Designing a nanobody against bacterial ribosomal protein uS10

The nanobody covers a patch of beta sheet and a neighbouring helix on uS10, a protein of the bacterial small ribosomal subunit. This surface mixes nonpolar side chains with charged ones.

Target sequence: MEKIRVKVFSYDYRLLEESVKTIMAQLSHKGIVITGPIILPTKRKLYTVLRSPHADKKSREQFETKIHKRMIEIKNPTKEVMNILRDISLPAGIDITVKDLSQ

Starting nanobody: QVQLVESGGGVVQPGRSLRLSCAASGFTDSIERMGWYRQAPGKQRELVARIIIYIGSTNYADSVKGRFTISRDNSKNTMYLQMNSLKPEDTAVYYCAAFEDTDDGDDYLHWGQGTQVTVSS

All structures and outcomes here come from computation, and none is measured. Residues are numbered sequentially along each chain, not by an antibody scheme. Each round makes replacements in the binder and compares the result with the template, the best design so far.

Q: What does R33->V + D101->Q do to the starting design?

A: Predicted affinity is lower, and the template stays. Binder R33 in CDR1 and D101 in CDR3 form salt bridges with target D95 and K7, respectively. Removing these charges may explain the drop, but the variant cannot be placed reliably, and neither replacement can be blamed alone.

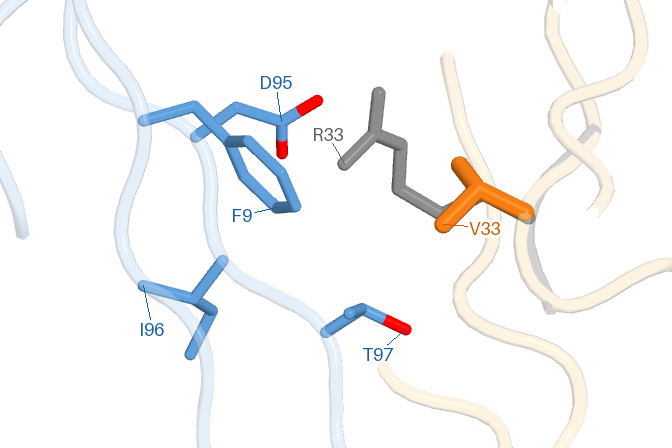
R33->V overlaid on the earlier pose near target D95 and T97, with the old side chain gray, the new one orange and target residues blue. In every panel, a dashed line is a polar contact in that particular model; some don't hold up in repeat predictions, and the text doesn't count them.

Q: How does Y54->L in CDR2 fare?

A: It is predicted to be beneficial and enters the template. Leucine keeps tyrosine's contacts with target M82, V98, K99 and D100 and adds M1. Binder I52 also reaches target V98, although some contacts elsewhere disappear, including backbone hydrogen bonds with target R86 and K69. A smaller aliphatic side chain may fit this partly nonpolar patch better.

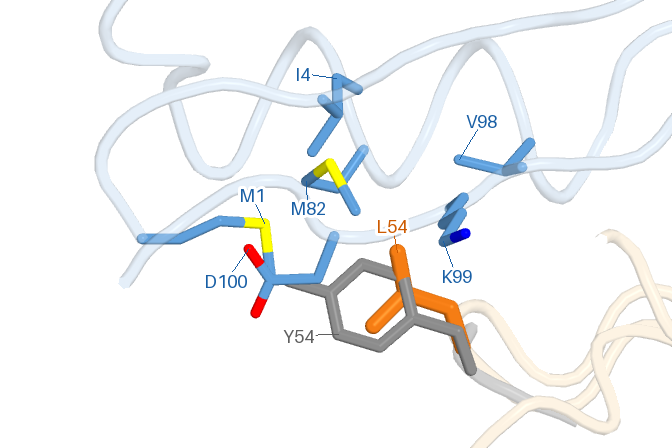
Y54->L among target M1, M82, V98, K99 and D100.

Q: What about the adjacent I55->Q?

A: Predicted binding is greatly reduced, so isoleucine stays. It rests against target L85, R86 and V98, whereas the variant has no dependable pose. A polar amide probably suits this largely hydrophobic spot poorly.

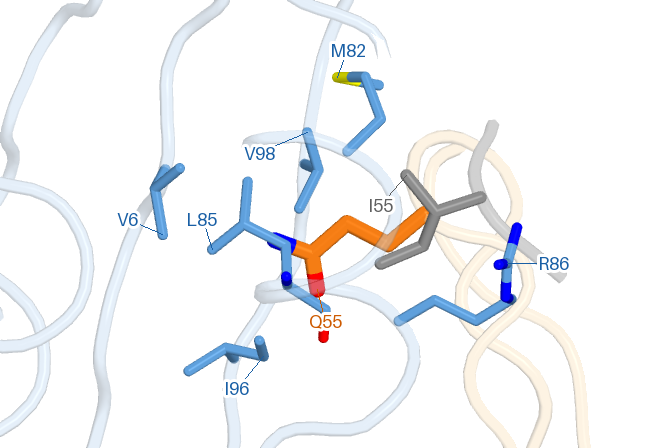
I55->Q overlaid on the earlier pose near target L85, R86 and V98.

Q: What happens with L54->I?

A: The variant is predicted to bind more weakly and is dropped. Isoleucine still touches target M1, V98 and D100 but loses M82 and K99. Since the two side chains are isomers, shape seems to matter here as well as hydrophobicity.

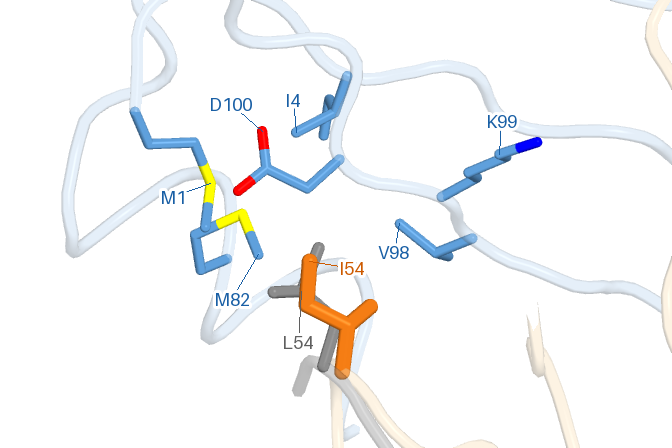
L54->I beside target M1, M82, V98 and K99.

Q: What is the effect of F99->N in CDR3?

A: Predicted affinity is higher, making this the new template. Phenylalanine lies against target F9, while asparagine has no lasting partner. The pose shifts: binder T102 meets target F9 and makes a backbone hydrogen bond with target K7, and binder D104 reaches target K43. Binder E32 and D107 lose salt bridges to target K99 and K69, respectively. The benefit may therefore be indirect, arising from how the loop settles.

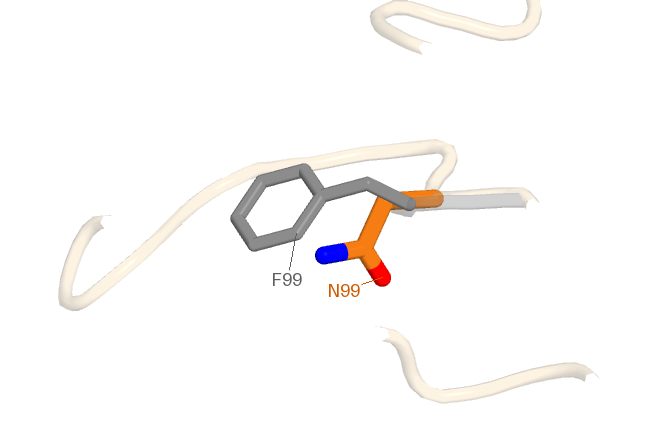
F99->N, with the old binder overlaid on the new pose.

Q: How does D29->E in CDR1 compare?

A: It is predicted to be harmful and is not kept. Aspartate forms a salt bridge with target K99, but glutamate holds no consistent contact. Despite new CDR3 contacts with target K7 and K99, moving this charge outward appears costly.

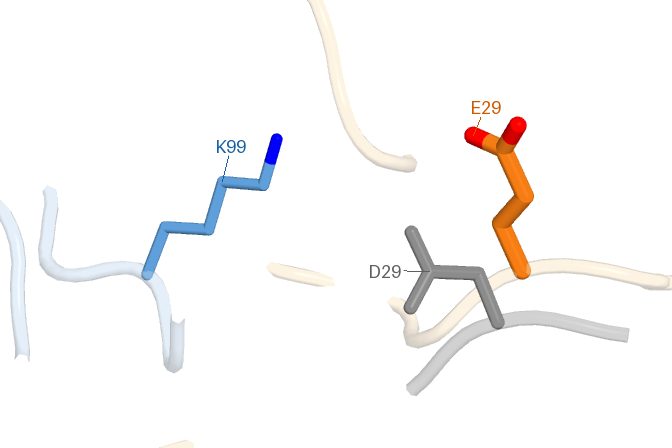
D29->E near target K99.

Q: What comes of S57->R + D101->E?

A: Predicted binding is improved, and both replacements join the template. In CDR2, serine only grazes target R86. Arginine hydrogen-bonds to the backbone of target L85, R86 and I88 and lies along R86, I88 and I96. Carbonyls exposed at the end of a helix are natural partners for its positive tip. Meanwhile, binder position 101 switches its salt bridge from target K7 to K99. This round alone cannot divide the credit.

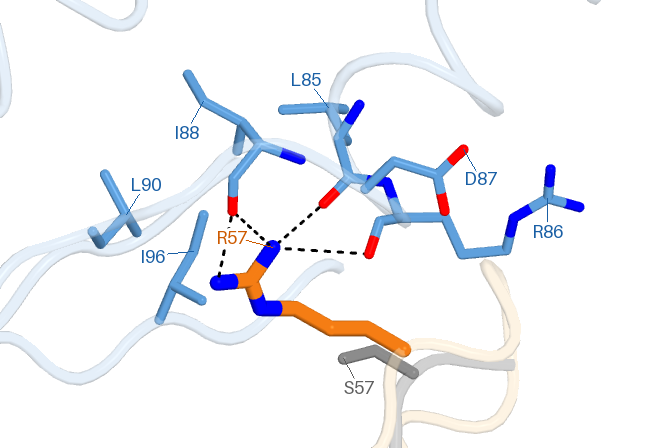
S57->R beside target L85, R86, I88 and I96.

Q: Does G56->Q in CDR2 change anything?

A: It is predicted to be neutral, and the template keeps glycine. Both residues merely brush target R86, so the added side chain seems to find little to do.

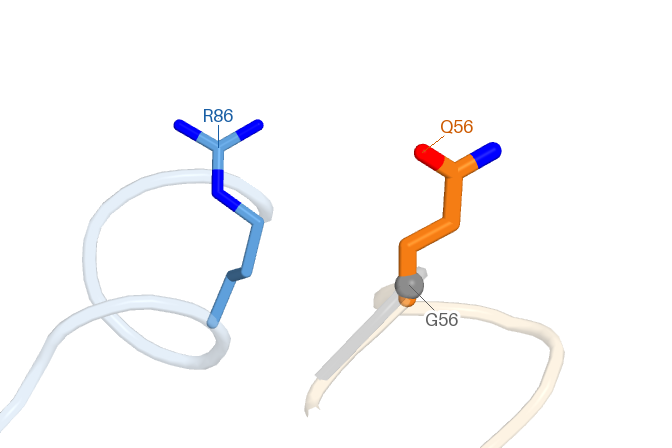
G56->Q near target R86.

Q: How does E32->N in CDR1 turn out?

A: Predicted affinity is lower, so glutamate remains. It hydrogen-bonds to target T97 and touches K99, whereas asparagine only leans on T97 and the pose shifts. The longer reach, the negative charge or both may matter.

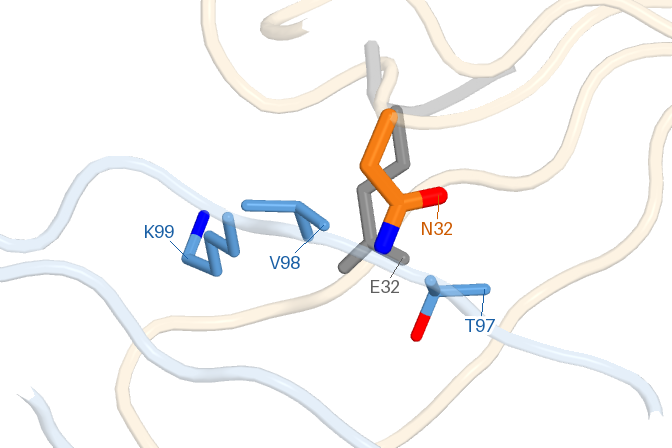
E32->N beside target T97, V98 and K99.

Q: What follows from R57->S + D106->Y?

A: The pair is predicted to be deleterious and is discarded. Serine still touches target R86 but lacks arginine's backbone hydrogen bonds. In CDR3, tyrosine reaches target Y11 and I67, where aspartate has no stable contact. That gain apparently fails to cover the loss, though the two effects are not separated.

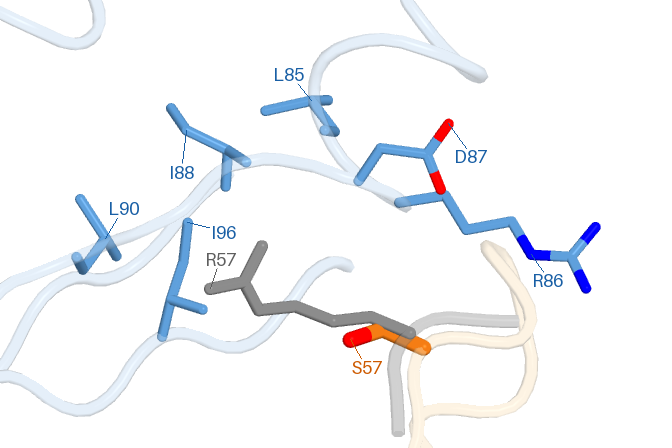
R57->S near target L85, R86 and I88.

Q: How does R57->K fare?

A: The variant is predicted to bind more weakly, leaving the template as it is. Lysine keeps the charge and the hydrogen bonds to the backbone of target R86 and I88, but loses the bond to L85 and the packing against I88. Arginine's broader, branched tip seems to offer more than charge alone.

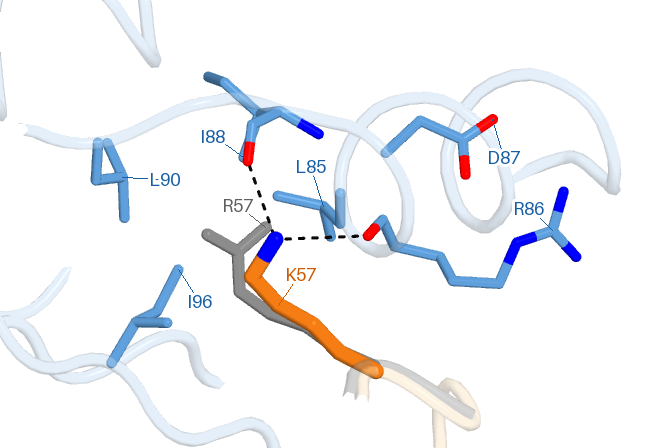
R57->K beside target L85, R86, I88 and I96.

Q: What does R57->D do?

A: Predicted affinity is far lower, and the replacement is dropped. Aspartate touches only target R86 and makes none of the hydrogen bonds. A short, negative side chain is likely a poor partner for backbone carbonyls, which need donors.

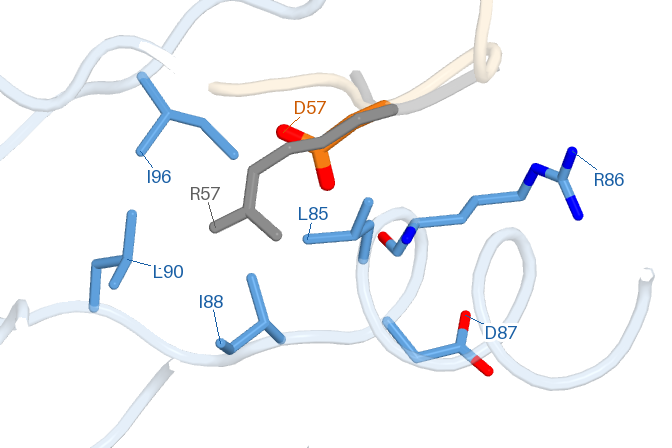
R57->D near target R86, D87 and I88.

Q: What is the result of T102->S in CDR3?

A: Predicted binding is essentially unchanged, and threonine stays. In the current template it has only a marginal contact with target K7, while the serine variant makes a backbone hydrogen bond there. This and a few contacts gained elsewhere bring no clear advantage.

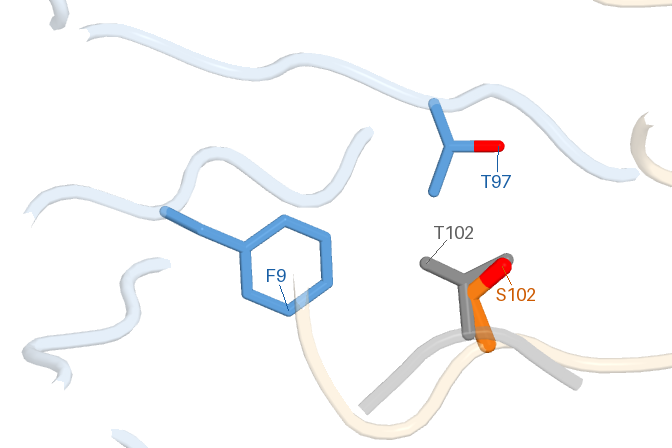
T102->S near target F9 and T97.

Q: What happens with R57->Y?

A: It is predicted to be very harmful and is not adopted. Tyrosine settles against target I88, L90 and I96, but the backbone hydrogen bonds vanish. Nonpolar contact seems a poor substitute for them.

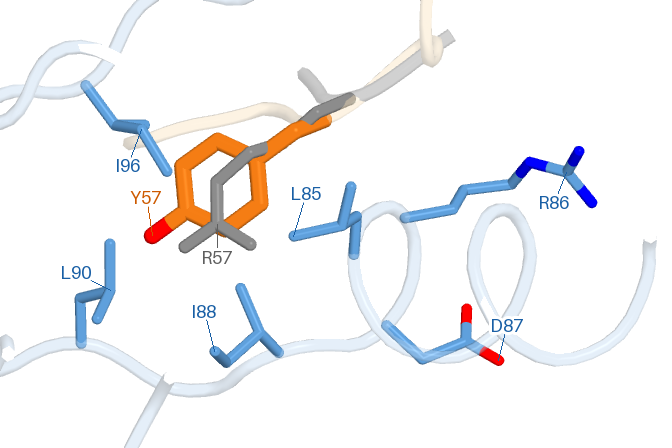
R57->Y beside target I88, L90 and I96.

Q: How does I52->H + R57->M, both in CDR2, compare?

A: Predicted binding is sharply reduced, so neither is kept. Histidine trades isoleucine's packing against target I96 for a hydrogen bond to that residue's backbone. Methionine touches target R86 and I96 but cannot donate arginine's hydrogen bonds. That loss fits the other results at position 57, although histidine may share the blame.

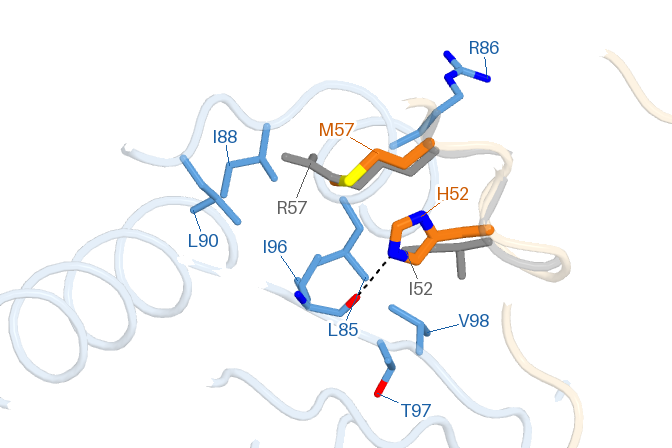
I52->H + R57->M near target R86, I88, I96 and T97.

Q: What is the effect of E101->D + G105->R in CDR3?

A: The pair is predicted to be harmless but no better, and the template stands. Binder position 101 moves its salt bridge from target K99 back to K7. Unlike glycine, arginine reaches target Y11 and pairs with D95. The contacts do not explain why this yields no gain.

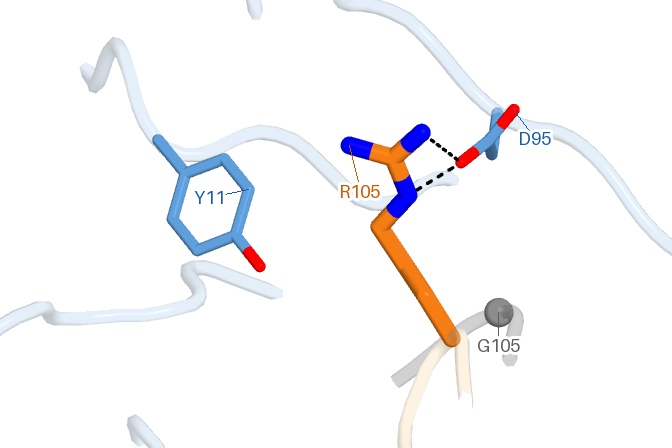
G105->R beside target Y11 and D95.

Q: What comes of R33->S + D104->L?

A: Predicted affinity is lower, and the pair is set aside. Serine loses arginine's salt bridge to target D95, and leucine loses aspartate's faint contacts with target F9 and K43. The missing salt bridge is a plausible cause, but neither replacement is tested alone.

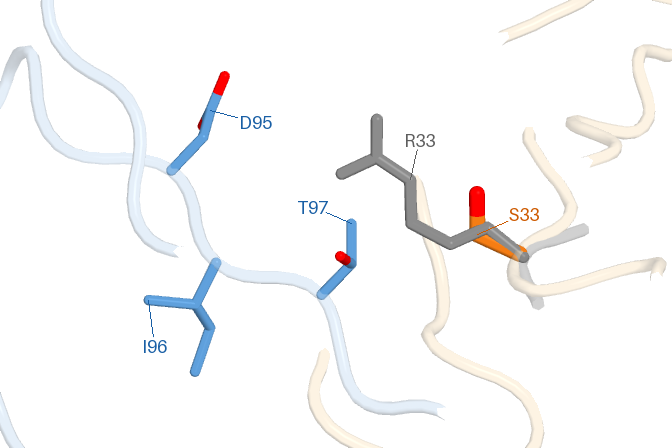
R33->S near target D95, I96 and T97.

The best design overall carries Y54->L + S57->R + F99->N + D101->E. It is predicted to bind much more tightly than the start, and its interface is modelled with moderate confidence.

Final nanobody: QVQLVESGGGVVQPGRSLRLSCAASGFTDSIERMGWYRQAPGKQRELVARIIILIGRTNYADSVKGRFTISRDNSKNTMYLQMNSLKPEDTAVYYCAANEETDDGDDYLHWGQGTQVTVSS

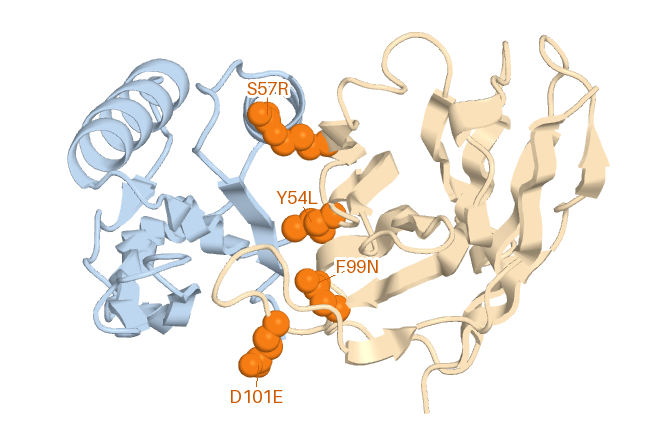
The final complex, with the target pale blue, the binder pale orange and the side chains that differ from the start as orange spheres.

Against this target, the predictions favor a CDR2 that combines nonpolar packing with hydrogen bonds to the helix end. Binder I52 covers target I96, while binder L54 and I55 cover the patch around target M82 and V98. Leucine is preferred over tyrosine or isoleucine at 54, and polar glutamine is strongly disfavored at 55. Position 57 does best with arginine, which reaches the backbone of target L85, R86 and I88. Lysine falls short there, and aspartate and tyrosine fall far short.

Around this core, the predictions favor well-placed charges: binder R33 and R50 facing target D95, and binder D29, E32 and E101 near target K99, with E32 also bonding to target T97. The case for R33 and E101 rests on paired replacements, and that for R50 on its contact alone. At binder position 99, asparagine is favored over phenylalanine despite having no lasting contact. The modelled results argue against removing the charged partners, treating similar side chains as interchangeable, or assuming that an added contact raises predicted affinity.